# Stepwise mutation of a minibinder against a DUF2507 protein

Target, a DUF2507 domain-containing protein from Bacillales (possibly one domain of it): MSTVKLSQWEMMLLETARANGFVDEEIIHKLRTDNRQAFADVEGGRYDFSDLFELAQQDPFTLETAIREGYQIKFTTINGVKFLLNKRFGLTAETDYQVQETALDQIRLTDDALAAVHSTLSPNWRIIELEKQPVQKETIVRIELAQ

Starting binder, 94 residues: SKRYFNMLFNMLEEVMRKAKEEAGRNPRIYRSILIQLLMIGEMIERYQPEVEEEEEEEEEDEEEEFRQESAFFALFMMLLDLEEIIKRLEREAQ

Computed backbone of the complex, before any changes:
């Protein structure tokens, strides 16, 4: 089965729900039951989750597969990478890693997180392993535009 | 579409309010942030669709819709970056 794909915007909504305490099966349940108010108060009501509910109605298999098994972002900008790192792993730009014009540098990821980032980023990004720390199961990486 | 504009507008207002509250204490630091927020506001208005006018229906291909959504996403991320800068400055002032 090939990896399902989400837009950068759909990634934003899903990862925001996850970061705000909703577990994956809870998210699936809210979407299946069309409970449009389930995420209304997330981060002060800043986000409009309508597009996630619309995807769940139009293509529930894609959405539930993305949640349960993972997804790739169709097209990711540097801002999308920053957003993903922040919402999924709690990393903050210029605090936890360095921002360059076309790259994010010195990012410390667990090996599990690195594998997730590898499968999630669109192919216009490449990941360069700078230093492996096998005892800690962590790797320092650089994520940059692929040429 | 109109949902993305509502998110952008609400986020801009919130970040602007936070920046203005802090400007009284540190006006030089927050002046640059406020100028950037005003510029973002102008960009949001420029890309705002004319959905409220039902007299004219524009045919948009998928490429133009994607381009508009990408622009709005970029603006939203810029607002999040400015919000984080404000939070960091508040922490450093304590």
């Amino acid at each position: 089965m090939s990896t399902v794909k989400l837009s950068q915007w759909e990634m934003m909504l899903l990862e925001t729900a996850r970061a705000n305490g909703f577990v994956d099966e809870e998210i699936i349940h809210k979407l299946r039951t069309d409970n449009r108010q389930a995420f209304a108060d997330v981060e002060g009501g800043r986000y409009d989750f309508s597009d996630l509910f619309e995807l769940a109605q139009q293509d529930p298999f894609t959405l539930e597969t993305a949640i349960r098994e993972g997804y790739q972002i169709k097209f990711t900008t540097i801002n999308g990478v920053k957003f993903l790192l922040n919402k999924r792993f709690g990393l903050t730009a210029e605090t936890d890693y360095q921002v360059q014009e076309t790259a994010l540098d010195q990012i410390r990821l667990t090996d599990d997180a690195l594998a997730a980032v590898h499968s999630t980023l669109s192919p216009n990004w490449r990941i360069i392993e700078l230093e492996k720390q096998p005892v800690q199961k962590e790797t320092i990486v650089r994520i940059e535009l692929a040429q | 579409s109109k949902r993305y504009f509502n998110m952008l507008f609400n986020m801009l207002e919130e970040v602007m309010r936070k920046a203005k509250e802090e400007a009284g204490r540190n006006p030089r630091i927050y002046r640059s942030i406020l100028i950037q927020l005003l510029m973002i506001g102008e960009m949001i208005e420029r890309y705002q669709p004319e959905v409220e006018e039902e007299e004219e229906e524009e045919e948009e291909d998928e490429e133009e819709e994607f381009r508009q959504e990408s622009a709005f996403f970029a603006l939203f991320m810029m607002l999040l970056d400015l919000e984080e800068i404000i939070k960091r400055l508040e922490r450093e002032a304590q």

The target site combined nonpolar and aromatic side chains (Trp9, Met12, Tyr47, Phe75, Phe83) with charged ones (Arg46, Asp48, Asp51, Glu54). The binder met it with helices 1 and 4. All structures and effects described here were computed, not measured experimentally.

## Step 1. M11F

Binder Met11, in helix 1, lay against target Arg46. In the M11F variant, predicted recognition of the target was improved over the starting design, and the mutation was kept. Phe11 touched the same arginine, whose flat guanidinium group may favor an aromatic neighbor.

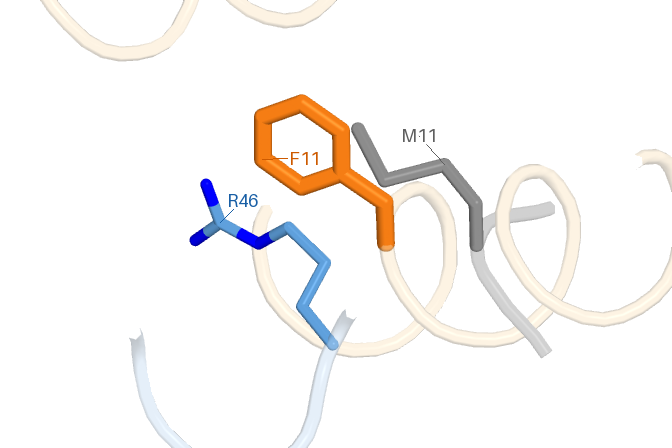
M11F beside target Arg46, with the old side chain gray, the new one orange and target residues blue. Only one of the repeated predictions is pictured each time, with dashes for its possible hydrogen bonds; the text counts only contacts that most of the models share.

## Step 2. L80E

Binder Leu80, in helix 4, rested on target Phe83. Model output for L80E showed severely impaired binding relative to the best design so far, and the mutation was dropped. No reliable binding mode emerged, probably because a carboxylate is costly to bury against a phenyl ring.

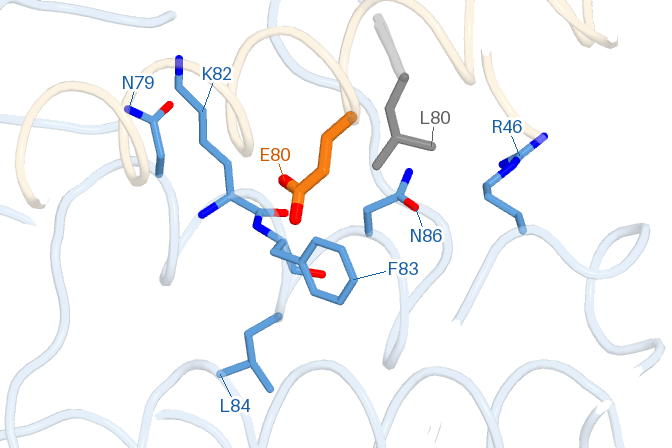
L80E overlaid on the earlier pose, near target Lys82, Phe83 and Leu84.

## Step 3. Y4M/A74K

Binder Tyr4 touched target Trp9 and Met12 and hydrogen-bonded to Asp51, while binder Ala74 grazed target Asn79. When Y4M/A74K was modeled, the complex was greatly destabilized, and the pair was discarded. The binder could not be placed with confidence. Either the loss of tyrosine's ring and hydroxyl or the added bulk and charge of lysine could have been responsible.

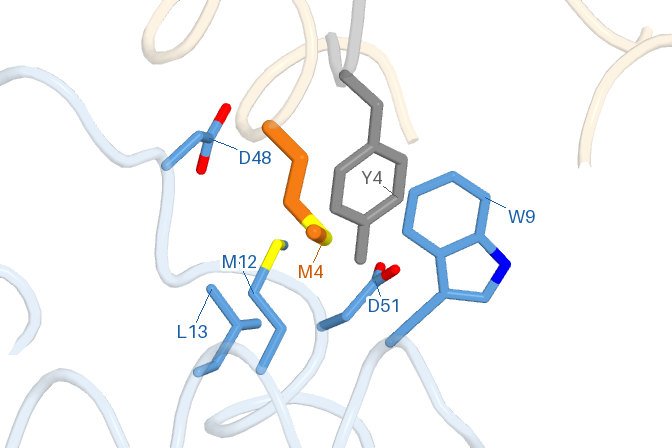
Y4M overlaid on the earlier pose, near target Trp9, Met12 and Asp51.

## Step 4. M7Q/F73N

Binder Met7 contacted target Met12, Tyr47 and Asp48; binder Phe73 contacted target Gln8, Trp9, Met12, Asn79 and Phe83. In the M7Q/F73N variant, predicted recognition was far poorer than in the best design so far, and neither mutation was kept. Its placement was uncertain. Polar amides presumably suited this largely nonpolar patch poorly, although their effects were not separated.

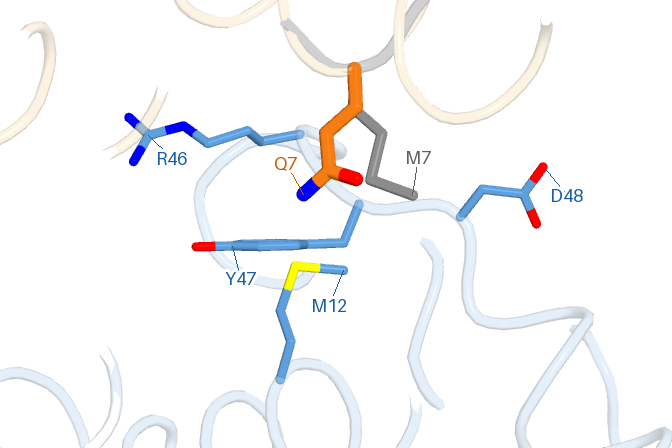
M7Q overlaid on the earlier pose, near target Met12, Tyr47 and Asp48.

## Step 5. M77E

Binder Met77 lay against target Asn79, Lys82 and Phe83. Model output for M77E indicated strongly impaired binding, so methionine stayed. No dependable complex was obtained. As at position 80, placing a charge beside target Phe83 was the likely problem, despite the nearby lysine.

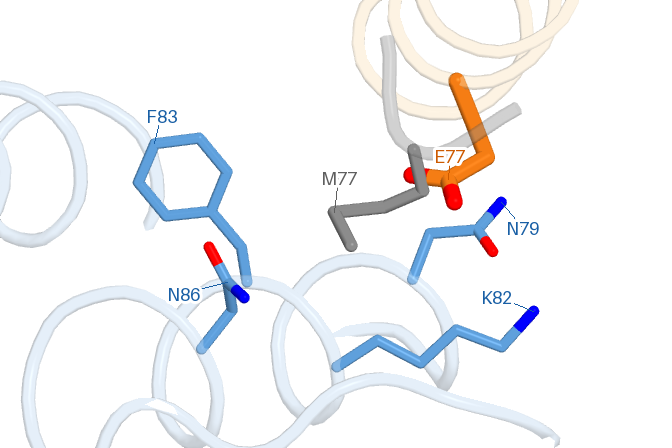
M77E with target Asn79, Lys82 and Phe83.

## Step 6. E54H/F73V

Binder Glu54, in helix 3, had no persistent target contact, whereas Phe73 spanned target Gln8, Trp9, Met12, Asn79 and Phe83. When E54H/F73V was modeled, the complex was stabilized, and both mutations were carried forward.

His54 likewise found no steady partner, and Val73 touched only target Gln8 and Met12. Binder Glu69 gained a hydrogen bond to the backbone of target Trp9, while binder Tyr4 and Met7 lost contact with target Asp51 and Met12, respectively. The smaller valine may have let helix 4 settle differently, but this step did not distinguish the two mutations.

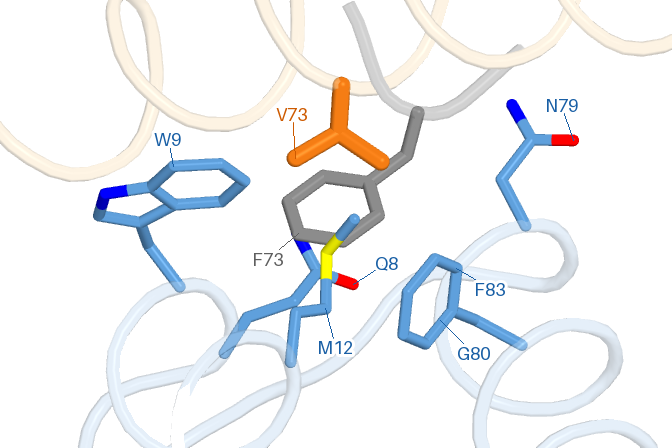
F73V with target Gln8, Trp9, Met12, Asn79 and Phe83.

## Step 7. V73F/F76L

Binder Val73 touched target Gln8 and Met12, and binder Phe76 touched target Arg46 and Tyr47. In the V73F/F76L variant, predicted recognition was much poorer than in the best design so far, and the pair was rejected. No well-defined arrangement resulted. Renewed bulk at 73, loss of the ring at 76, or both may have disturbed the fit.

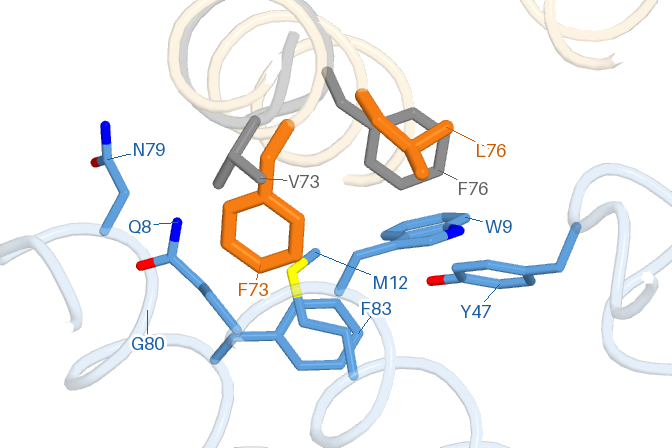
V73F/F76L overlaid on the earlier pose, near target Trp9, Met12 and Tyr47.

## Step 8. R3E

Binder Arg3 formed salt bridges with target Asp51 and Glu54 and lay against Asp48 and Ser50. Model output for R3E showed severely impaired binding, and arginine was retained. The variant had no reliable position, consistent with repulsion between glutamate and this acidic patch.

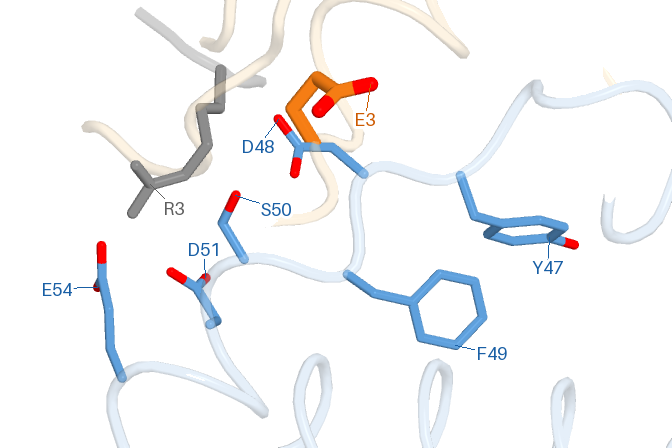
R3E overlaid on the earlier pose, near target Asp48, Asp51 and Glu54.

## Step 9. E69D

Binder Glu69 contacted target Gln8 and Trp9, hydrogen-bonding to the latter's backbone. When E69D was modeled, the complex was greatly destabilized, and the mutation was dropped. The binding geometry was unresolved. Aspartate keeps the charge but is one methylene shorter, suggesting that reach to the backbone mattered.

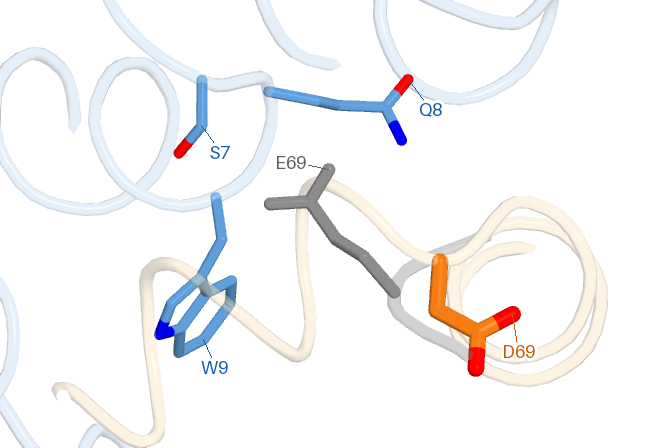
E69D overlaid on the earlier pose, near target Ser7, Gln8 and Trp9.

## Step 10. F66L/E83F

Binder Phe66 rested on target Phe75, and binder Glu83 formed a salt bridge with target Arg46. In the F66L/E83F variant, predicted recognition fell far below that of the best design so far, and both mutations were discarded. No trustworthy complex emerged. Removal of the aromatic pairing, the salt bridge or both could explain this.

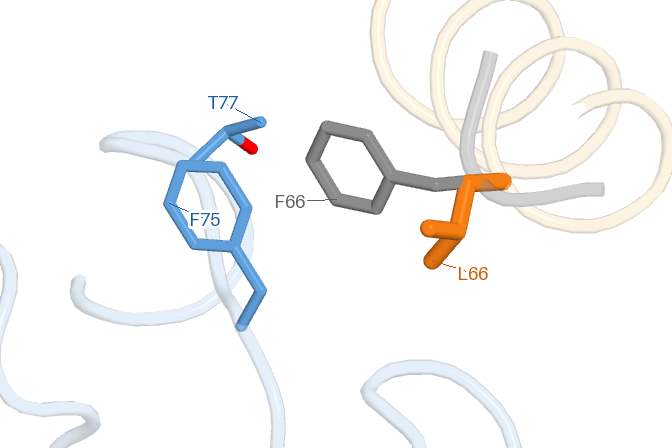
F66L overlaid on the earlier pose, near target Phe75 and Thr77.

## Step 11. F76L

Binder Phe76 lay against target Arg46 and Tyr47. Model output for F76L alone indicated strongly impaired binding, so phenylalanine stayed. The binder adopted a different pose, in which Leu76 made no lasting target contact. Hydrophobicity alone was apparently insufficient here, and the ring's size or flat shape probably mattered.

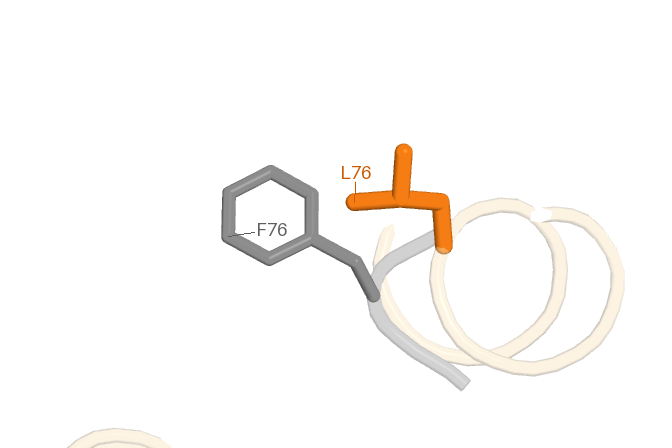
F76L with the old binder overlaid on the new pose and no target residue close enough to draw.

## Step 12. R3E/F72D

Binder Arg3 paired with target Asp51 and Glu54, and binder Phe72 leaned on target Trp9. When R3E/F72D was modeled, the complex was severely destabilized, and the pair was rejected. The binder's placement was uncertain. Because R3E alone had already been very damaging, the effect of F72D could not be judged.

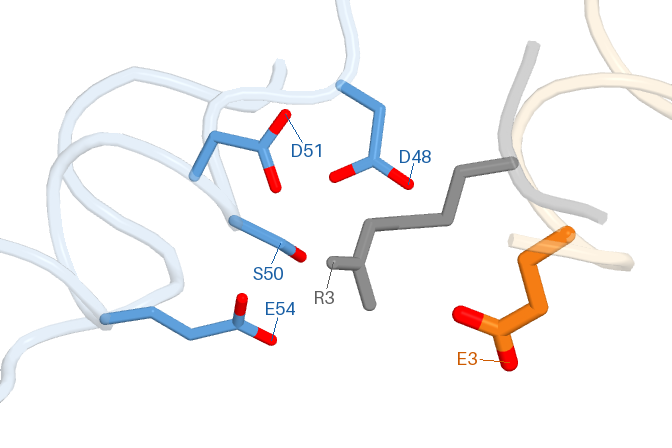
R3E overlaid on the earlier pose, near target Asp48, Ser50, Asp51 and Glu54.

## Step 13. S70A

Binder Ser70 only brushed target Gln8 and Thr77. In the S70A variant, predicted recognition was improved over the best design so far, and the mutation was kept.

Ala70 still grazed target Thr77. Binder Glu69 gained a hydrogen bond to the backbone of target Gln8, and binder Phe76 reached target Trp9. Binder Glu14 lost its salt bridge to target Arg46, and binder Val73 its contact with target Gln8. Alanine favors helices and has no hydroxyl to desolvate, so it may have helped indirectly by seating helix 4.

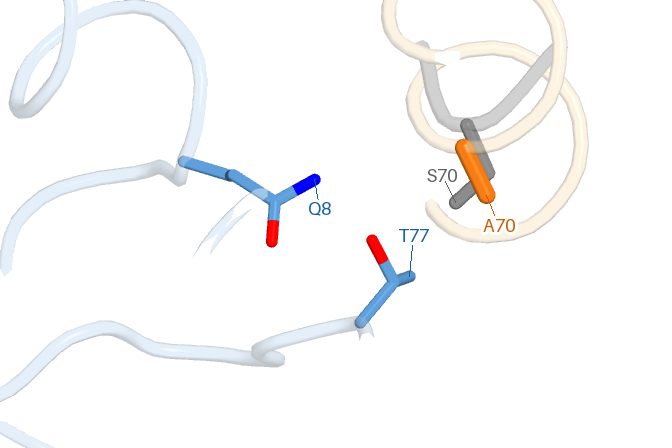
S70A with target Gln8 and Thr77.

## Step 14. S1N/E14D

Neither binder Ser1, in a loop, nor Glu14, in helix 1, now contacted the target consistently. Model output for S1N/E14D showed improved binding, and both mutations were carried forward. Asn1 had no steady partner, whereas Asp14 lay against target Arg46 and formed a salt bridge with it. That bridge was the more plausible cause, although E14D was not tested alone.

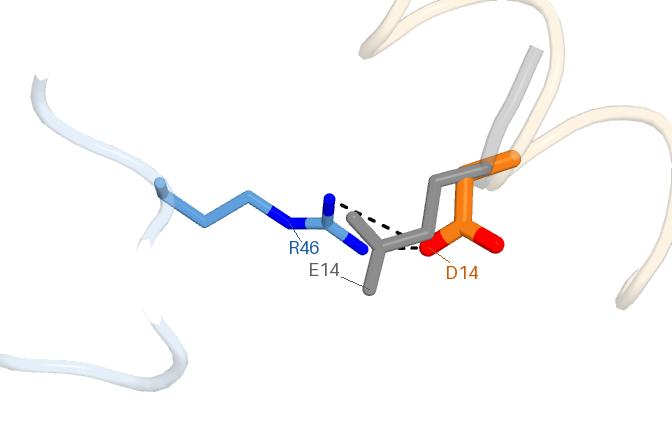
E14D with target Arg46.

## Step 15. F66E/M77I

Binder Phe66 touched target Lys74 and Phe75, and binder Met77 touched target Asn79 and Phe83. When F66E/M77I was modeled, the complex was destabilized, and neither mutation was kept.

Ile77 retained both partners, but Glu66 retained only target Phe75. Binder Val73 regained target Gln8, while binder Asp14 lost its packing against target Arg46. A carboxylate was probably a poor substitute for the ring at 66, though isoleucine's branching may also have contributed.

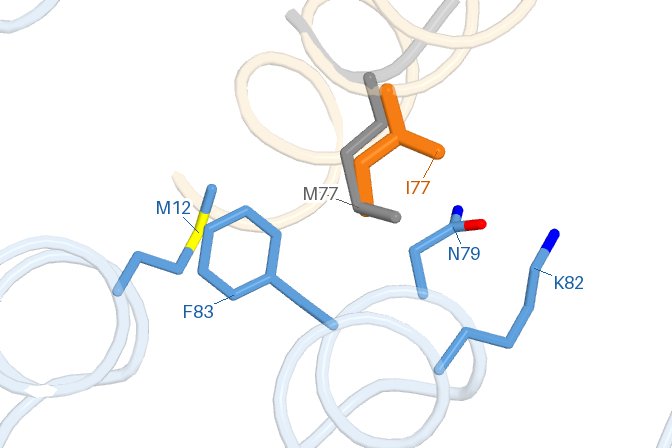
M77I with target Met12, Asn79, Lys82 and Phe83.

## Step 16. V73F

Binder Val73 contacted only target Met12. In the V73F variant, predicted recognition was far poorer than in the best design so far, and valine was retained.

Phe73 again reached target Gln8, Trp9, Met12, Asn79 and Phe83, and its helix 4 neighbors gained contacts. However, binder Arg3 lost its salt bridge to target Glu54, and binder Asp14 and Phe66 no longer packed against target Arg46 and Lys74, respectively. The larger ring may have added central contacts at the expense of the overall fit, which supports a role for valine in step 6.

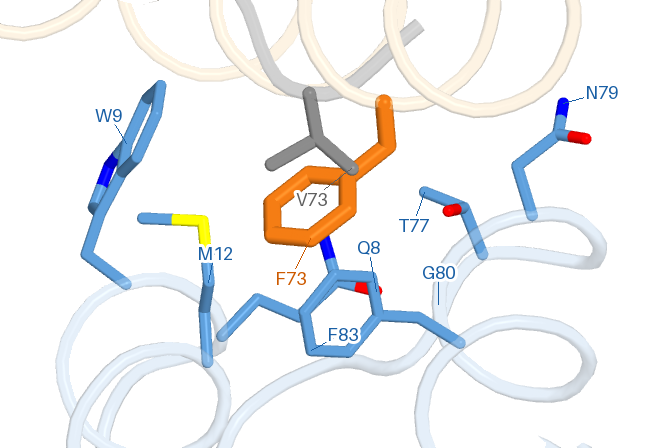
V73F with target Gln8, Trp9, Met12, Asn79 and Phe83.

## Final design and target preferences

The best design overall came from step 14 and carried S1N/M11F/E14D/E54H/S70A/F73V. Its predicted binding was far better than that of the starting design, and its interface was modeled with confidence.

Final sequence: NKRYFNMLFNFLEDVMRKAKEEAGRNPRIYRSILIQLLMIGEMIERYQPEVEEHEEEEEEDEEEEFRQEAAFVALFMMLLDLEEIIKRLEREAQ

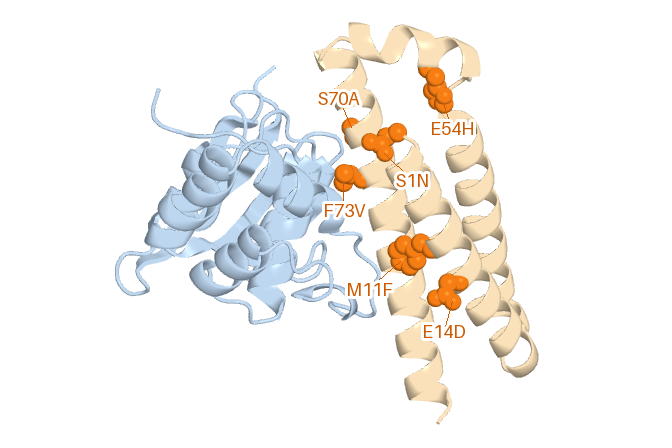
The final complex, with the target pale blue, the binder pale orange and the mutated side chains as orange spheres.

The predictions favored a nonpolar face on binder helix 4: Phe76 against target Trp9 and Tyr47, compact Val73 against target Met12, and uncharged Met77 and Leu80 near target Phe83, with a small alanine at 70. Binder Tyr4, Met7 and Phe72 also met target Trp9, and binder Phe66 met target Phe75, but these were mutated only in pairs, leaving their requirements less certain.

Around this face, the models favored binder Arg3 at the target's acidic patch and the reach of Glu69 toward the backbone of target Gln8 and Trp9. Target Arg46 was best matched by an aromatic residue at binder position 11 and probably by acids at 14 and 83. The predictions disfavored glutamate at 3, 77 or 80, a shorter acid at 69, leucine at 76, and phenylalanine at 73 despite its more extensive contacts.